The starting design is an 83-residue minibinder that lays its third helix across a bacterial MazF family transcriptional regulator. All structures and binding changes here are computed predictions, not laboratory measurements.

Target sequence: MSQSPRRGDIWITDTGIRVLIISSTVYNEIPSEPTVIVVPVFDTEPDTGFGVDLGENDWAAPGLIASLRKARLTELRRRIGIQALTDVNNMLFRILATPDR

Starting design: MLNDKELRAFLKEKFAELEAALKAGDYERAEKLILEMIREIDKWINGFLAKDPGAVTDDGVEDHWETKVRLHEILTKVKRKLQ

Backbone model:
């Protein structure tokens, strides 16, 4: 582990899926914390209507948010910009905070 | 309820059936197989974490979560074929 995952990174895992790091870089640098909080990244728009376009054929699937060990992360694919991260945050709020009728 | 060994055997069998369904263009069967696999994975993960909520770093939990992610990605593509 020569570098800590940063918020906004898309990493490839040891089984070949892609994940977007959404936990803060400060949180990710905590030495005693083995995990980061991630959202999977698909190569197509999720069928739920809650997908987020990250560009370059990457689509965040925020409804599948999970904790994942840093050790599972093998290859940094790219880093997304602040607007795309903001879009992911906003979609998470829609999923969690949309009022019942 | 399936234990981990039984779940892995179930998934192996169902992935083989899924590959055959996809090759044959049988997207209704593919969707059914995927949803069945996701349901069994969720039962296993939820049951495992109910006994030990701090075990989110368990190799089996992470393995099965990654499998569930792949299944959801495939499901997205299958549902588009059914539209």
């Amino acid at each position: 582990m020569s570098q800590s995952p940063r918020r906004g990174d898309i990493w490839i895992t040891d089984t070949g899926i892609r994940v977007l790091i959404i936990s803060s870089t400060v949180y990710n640098e905590i030495p005693s914390e083995p995990t980061v909080i991630v959202v999977p990244v698909f190569d197509t728009e999720p069928d739920t209507g809650f997908g987020v376009d990250l560009g370059e054929n990457d689509w965040a699937a925020p409804g599948l948010i999970a904790s994942l060990r840093k050790a599972r992360l093998t290859e940094l694919r790219r880093r997304i910009g602040i607007q795309a991260l903001t879009d992911v945050n906003n979609m998470l709020f829609r999923i969690l905070a949309t009022p019942d009728r | 309820m399936l234990n981990d060994k039984e779940l892995r055997a179930f998934l192996k069998e169902k992935f083989a059936e899924l590959e055959a369904a996809l090759k044959a263009g049988d997207y209704e069967r593919a969707e059914k197989l995927i949803l069945e696999m996701i349901r069994e994975i969720d039962k296993w993960i939820n049951g495992f974490l109910a006994k030990d909520p701090g075990a989110v770093t368990d190799d089996g939990v992470e393995d099965h979560w990654e499998t569930k992610v792949r299944l959801h990605e495939i499901l997205t593509k299958v549902k588009r074929k059914l539209q």

At one end of that helix, the binder's Asp59, Glu62, Asp63 and Glu66 gather around the target's Arg69 and Arg72. In the middle, the binder's Trp65 and Val69 cover a nonpolar patch that includes target Ile17 and Pro40. Farther along, binder residues 73 to 80 follow the target from Phe42 through the loop at Asp43 to Asp47.

Every mutation is in the binder. Each mutant is made from the best design so far and compared with it, and only improvements are carried forward.

## Mutant 1

In which direction does serine in place of Glu66 shift affinity for the target?

Upward: predicted affinity rises, and this becomes the best design so far. Glutamate pairs with target Arg72 but sits near the negatively charged target Asp14. Serine keeps only the hydrogen bond and packing with target Thr15, so relief from repulsion may outweigh the lost contacts.

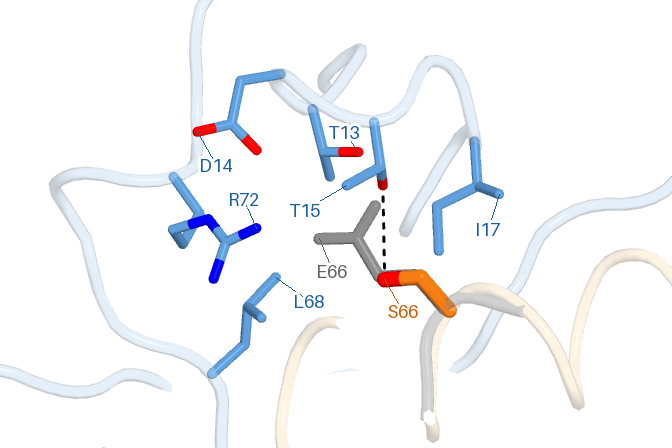
Serine (orange) in place of Glu66 (gray), with target residues including Asp14, Thr15 and Arg72 in blue. Throughout, dashed lines are the polar contacts of just the one model drawn; the text counts only contacts that most of the models share.

## Mutant 2

Does binding get worse or better with lysine in place of Glu62?

Far worse, by prediction. Glutamate forms salt bridges with target Arg69 and Arg72 and hydrogen-bonds to the Arg69 backbone. The mutant cannot be placed reliably, so its contacts are unknown, but those arginines plausibly repel lysine.

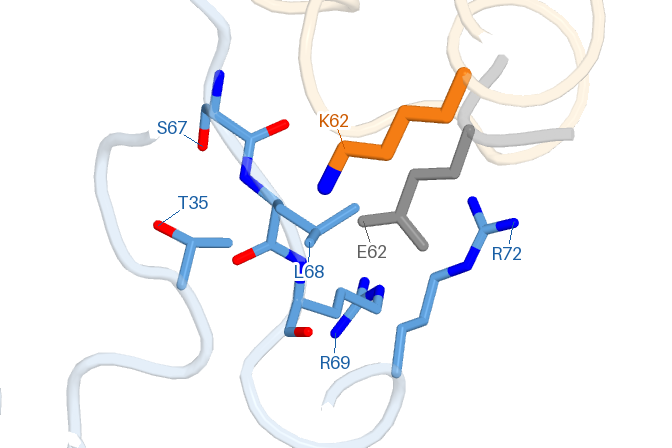
Lysine in place of Glu62, with target Leu68, Arg69 and Arg72.

## Mutant 3

Would aspartate in place of Glu62 tighten or loosen the grip on the target?

It is predicted to loosen it. Aspartate keeps both salt bridges but loses the packing and backbone hydrogen bond with target Arg69. It is one carbon shorter, which suggests that charge cannot make up for reach.

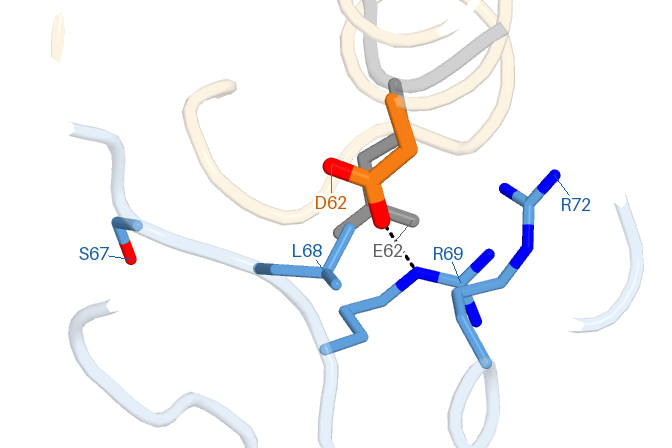
Aspartate in place of Glu62, beside target Leu68, Arg69 and Arg72.

## Mutant 4

Would glutamate in place of Lys23 hurt how the binder sticks?

No, the prediction shows no real effect. This position is on the first helix, and neither side chain makes lasting contact with the target, which probably explains why reversing the charge is tolerated.

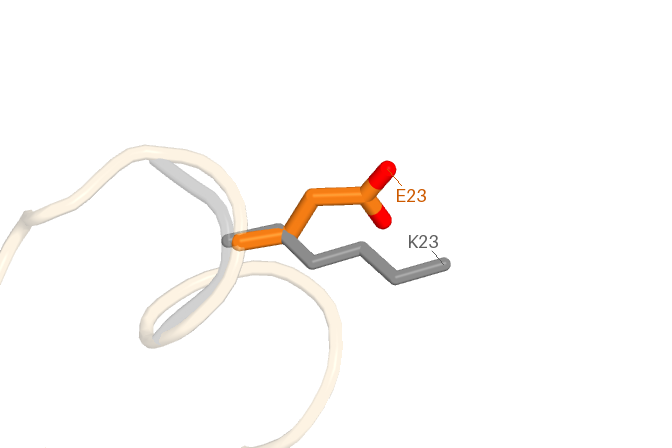
Glutamate in place of Lys23, with no target residue near enough to draw.

## Mutant 5

True or false: lysine in place of Arg80 weakens binding?

False; predicted binding barely shifts. Near the end of the third helix, both side chains hydrogen-bond to target Thr44 and the backbone of target Glu45, so either long, positive donor seems to serve.

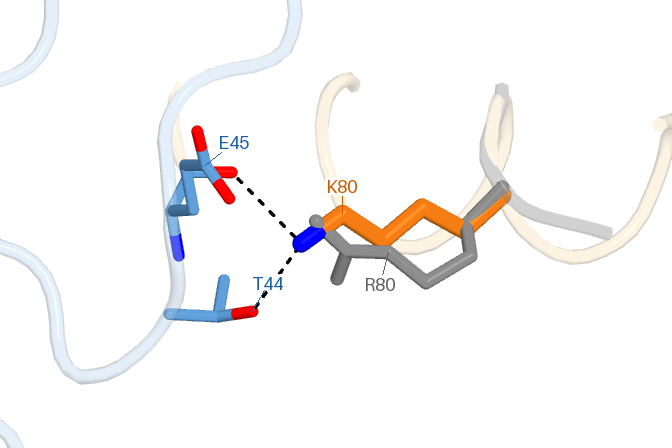
Lysine in place of Arg80, beside target Thr44 and Glu45.

## Mutant 6

Which way does methionine in place of Glu62 move affinity?

Downward: affinity is expected to drop. Methionine still rests against target Leu68 and Arg72, but it loses both salt bridges and the bond to the backbone of target Arg69. Length without a polar tip appears insufficient.

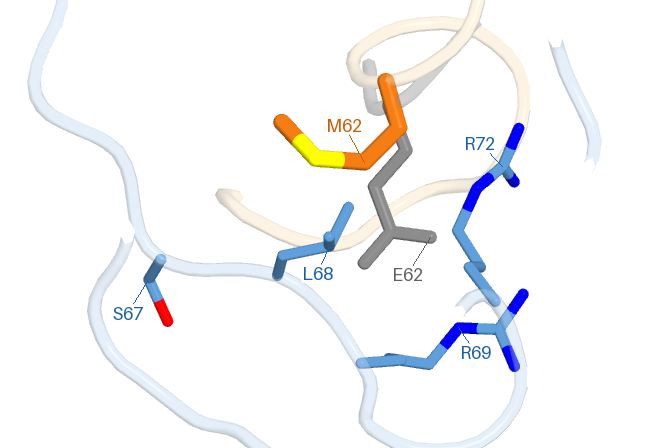
Methionine in place of Glu62, near target Leu68, Arg69 and Arg72.

## Mutant 7

Can you tell whether binding gets worse or better with phenylalanine in place of Glu62?

Worse, as computed. The ring touches target Thr13, Thr15, Leu68 and Arg72 but makes none of glutamate's polar contacts. The new packing apparently does not repay that loss.

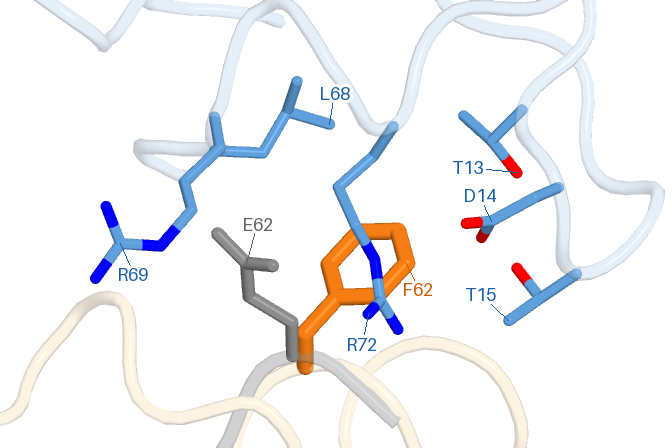
Phenylalanine in place of Glu62, with target Thr13, Thr15, Leu68, Arg69 and Arg72.

## Mutant 8

Would glutamine in place of Glu62 tighten or loosen the grip?

Neither, according to the prediction. Glutamine gives up the salt bridges but keeps the packing and backbone bond with target Arg69, and adds hydrogen bonds to target Arg72 and the backbone of target Ser67. Reach and hydrogen bonding seem to matter more here than negative charge. Glu62 stays.

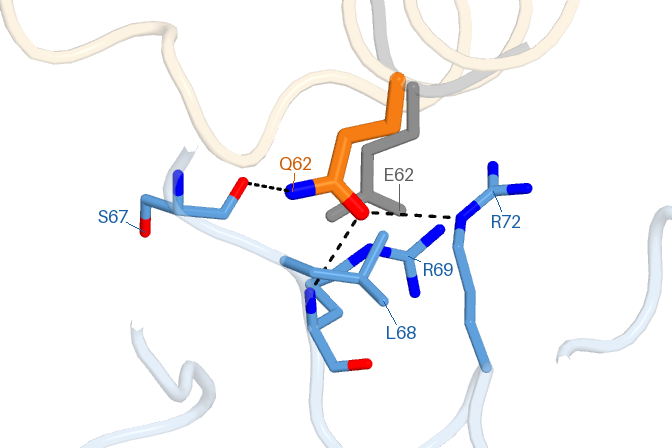
Glutamine in place of Glu62, beside target Ser67, Arg69 and Arg72.

## Mutant 9

Would leucine in place of Arg70 hurt the binder's hold?

Yes, it is predicted to hurt badly. Midway along the third helix, arginine lies against target Ile17 and hydrogen-bonds to the backbone of target Thr15. Leucine's side chain cannot make that bond, but no trustworthy arrangement of the complex emerges, so the cause is uncertain.

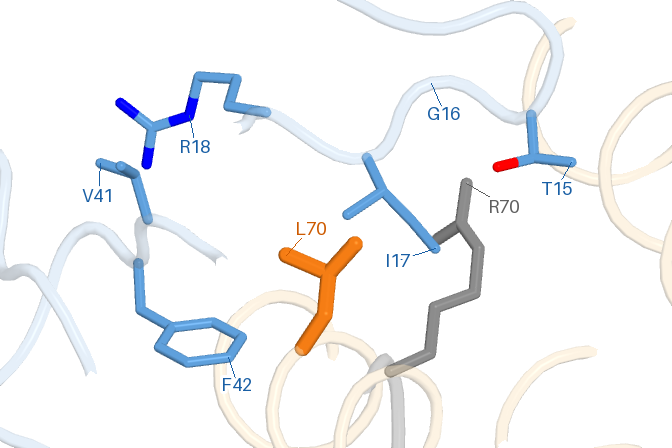
Leucine in place of Arg70, with target Thr15, Gly16 and Ile17.

## Mutant 10

True or false: arginine in place of Glu73 makes a weaker binder?

True; modelled binding is far weaker. Glutamate hydrogen-bonds to the backbone of target Asp43, despite their like charges. Arginine keeps the contact with target Phe42 but loses that bond, and binder Lys77 stops touching target Thr44. The backbone bond may be worth more than the repulsion costs.

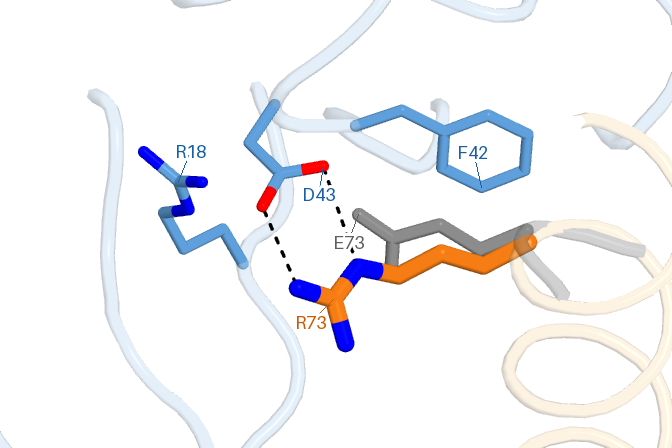
Arginine in place of Glu73, near target Arg18, Phe42 and Asp43.

## Mutant 11

In which direction does alanine in place of Asp63 shift affinity?

Downward, with a large predicted drop. Aspartate forms a salt bridge with target Arg72, whereas alanine has no persistent target contact. Binder Asp59 gains a bridge to the same arginine, but this seems a poor substitute.

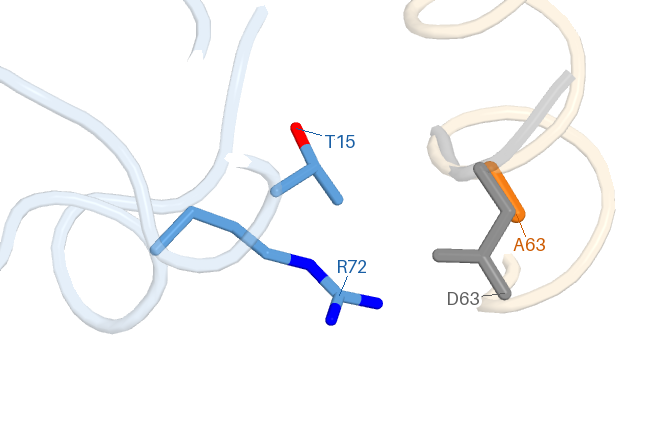
Alanine in place of Asp63, with target Thr15 and Arg72.

## Mutant 12

Is binding worse or better with serine in place of Thr76?

Better, by prediction, so Ser76 joins Ser66 in the best design so far. Threonine rests on target Thr44 and Pro46. Serine keeps the Pro46 contact and hydrogen-bonds to the backbone of target Asp47, while binder His72 gains contact with target Phe42. Removing a methyl group may let the helix settle against this loop.

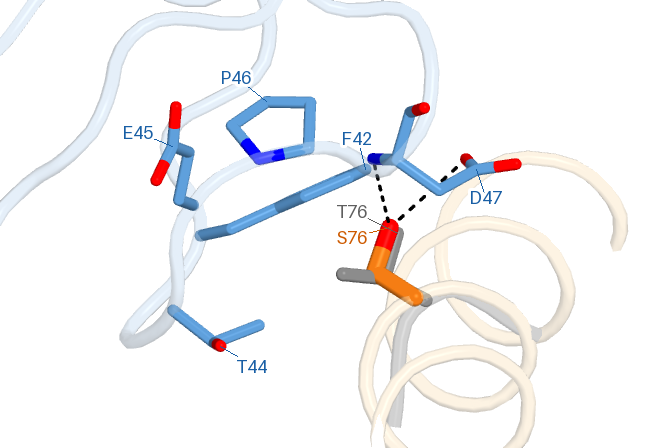
Serine in place of Thr76, beside target Thr44, Pro46 and Asp47.

## Mutant 13

Would alanine in place of Lys12 tighten or loosen the hold on the target?

Neither; computed binding is about the same. Neither residue steadily engages the target from this spot on the first helix, so there is presumably little to lose.

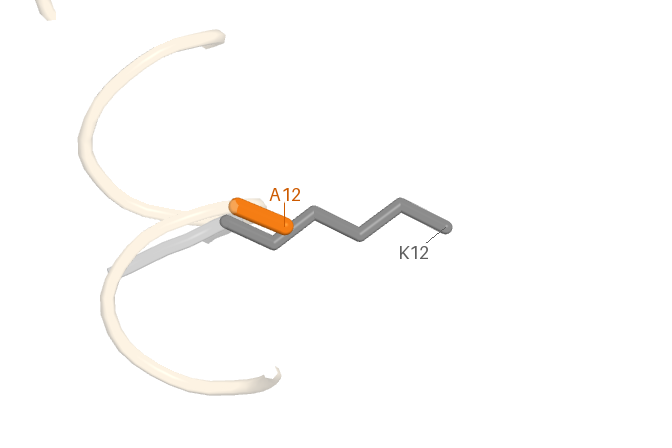
Alanine in place of Lys12, with no target residue close enough to show.

## Mutant 14

Would tyrosine in place of Glu73 hurt how the binder sticks?

Yes, it is predicted to hurt. Tyrosine lies against target Phe42, Asp43 and Thr44 and hydrogen-bonds to Asp43, but the bond to that residue's backbone disappears. Binder Lys77 and Lys79 also lose their salt bridges with target Asp43 and Asp47, respectively. New contacts elsewhere along the helix apparently fail to compensate.

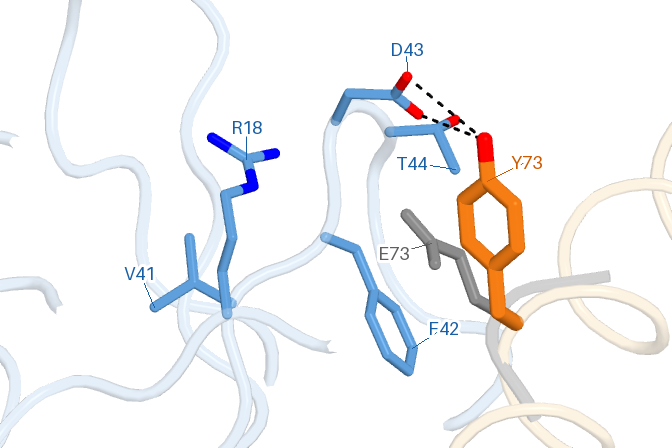
Tyrosine in place of Glu73, near target Phe42, Asp43 and Thr44.

## Mutant 15

True or false: with Ser76 now in the binder, arginine in place of Glu73 weakens binding?

True; it is expected to be weaker. Arginine still touches target Phe42 and this time forms a salt bridge with target Asp43. Yet every replacement tried here loses glutamate's bond to the Asp43 backbone, which suggests that this bond matters more than complementary charge.

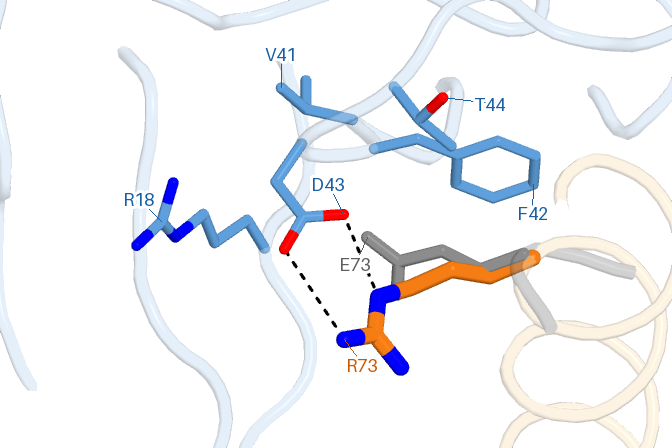
Arginine in place of Glu73, with target Arg18, Val41, Phe42 and Asp43.

## Mutant 16

Which way does glutamate in place of Ser66 move affinity?

Downward: predicted affinity falls. Serine contacts only target Thr15, while the restored glutamate also reaches target Thr13, Ile17 and Arg72. It again lies near target Asp14, supporting the idea that repulsion, or perhaps bulk, outweighs the extra contacts.

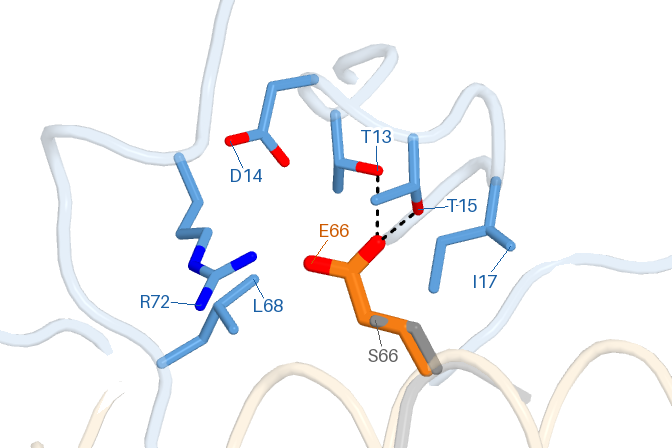
Glutamate in place of Ser66, among target Thr13, Asp14, Thr15, Ile17 and Arg72.

## Mutant 17

Does binding get worse or better with tyrosine in place of Trp65?

Neither, as modelled. Tryptophan covers target Ile17, Val38, Pro40 and Ala66. The smaller tyrosine retains only Ala66 of these but hydrogen-bonds to the backbone of target Leu64, and binder Ser66 now touches target Ile17. Gains and losses may cancel, and Trp65 stays.

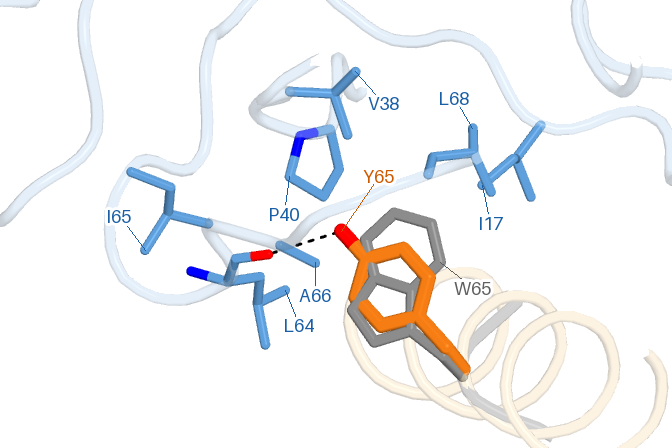
Tyrosine in place of Trp65, with target Ile17, Val38, Pro40, Leu64 and Ala66.

## Mutant 18

With Ser76 in the binder, would glutamine in place of Glu62 tighten or loosen the grip?

Neither; predicted binding again stays about level. Glutamine preserves the backbone bond to target Arg69 and trades the salt bridges for hydrogen bonds to target Arg72 and the backbone of target Ser67. Binder Asp59 also pairs with that Arg72, which may help balance the trade.

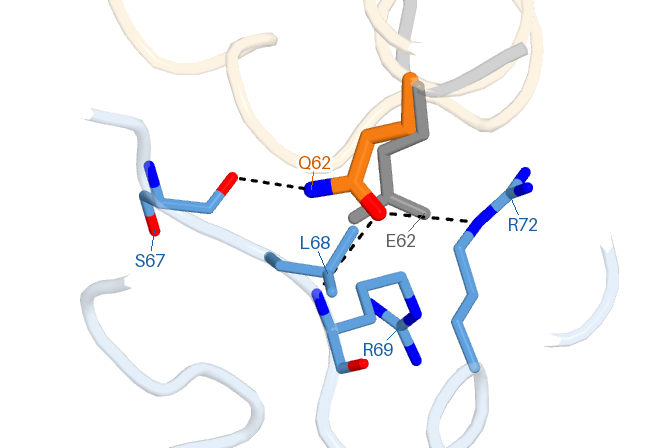
Glutamine in place of Glu62, near target Ser67, Leu68, Arg69 and Arg72.

## What this target wants

The best design overall carries serine in place of both Glu66 and Thr76. It is predicted to bind far better than the starting design, and its interface is modelled with confidence.

Final design: MLNDKELRAFLKEKFAELEAALKAGDYERAEKLILEMIREIDKWINGFLAKDPGAVTDDGVEDHWSTKVRLHEILSKVKRKLQ

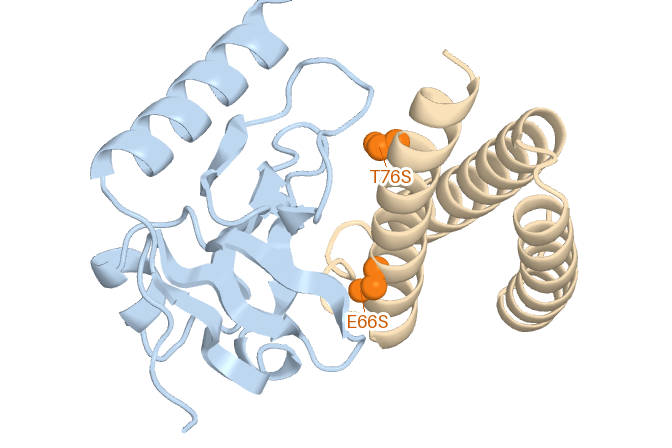
The final complex, with the target pale blue, the binder pale orange and the binder's Ser66 and Ser76 side chains as orange spheres.

The predictions favor a helix with polar anchors on either side of a nonpolar middle. Facing the target's arginines, they favor aspartate at binder position 63 and glutamate or glutamine at 62, both able to reach the backbone of target Arg69. In the middle, tryptophan and tyrosine serve about equally at binder position 65, and arginine is much preferred to leucine at 70. Along the target loop, they favor glutamate at binder position 73, bonded to the backbone of target Asp43, and accept arginine or lysine at 80. Small, polar serine suits binder positions 66 and 76.

The predictions argue against a shorter, nonpolar or positive side chain at binder position 62, alanine at 63, glutamate at 66, and arginine or tyrosine at 73. The mutations tried on the first helix make little difference. Overall, well-placed hydrogen bonds, especially to the target's backbone, appear to do more for predicted binding than added bulk or charge matching alone.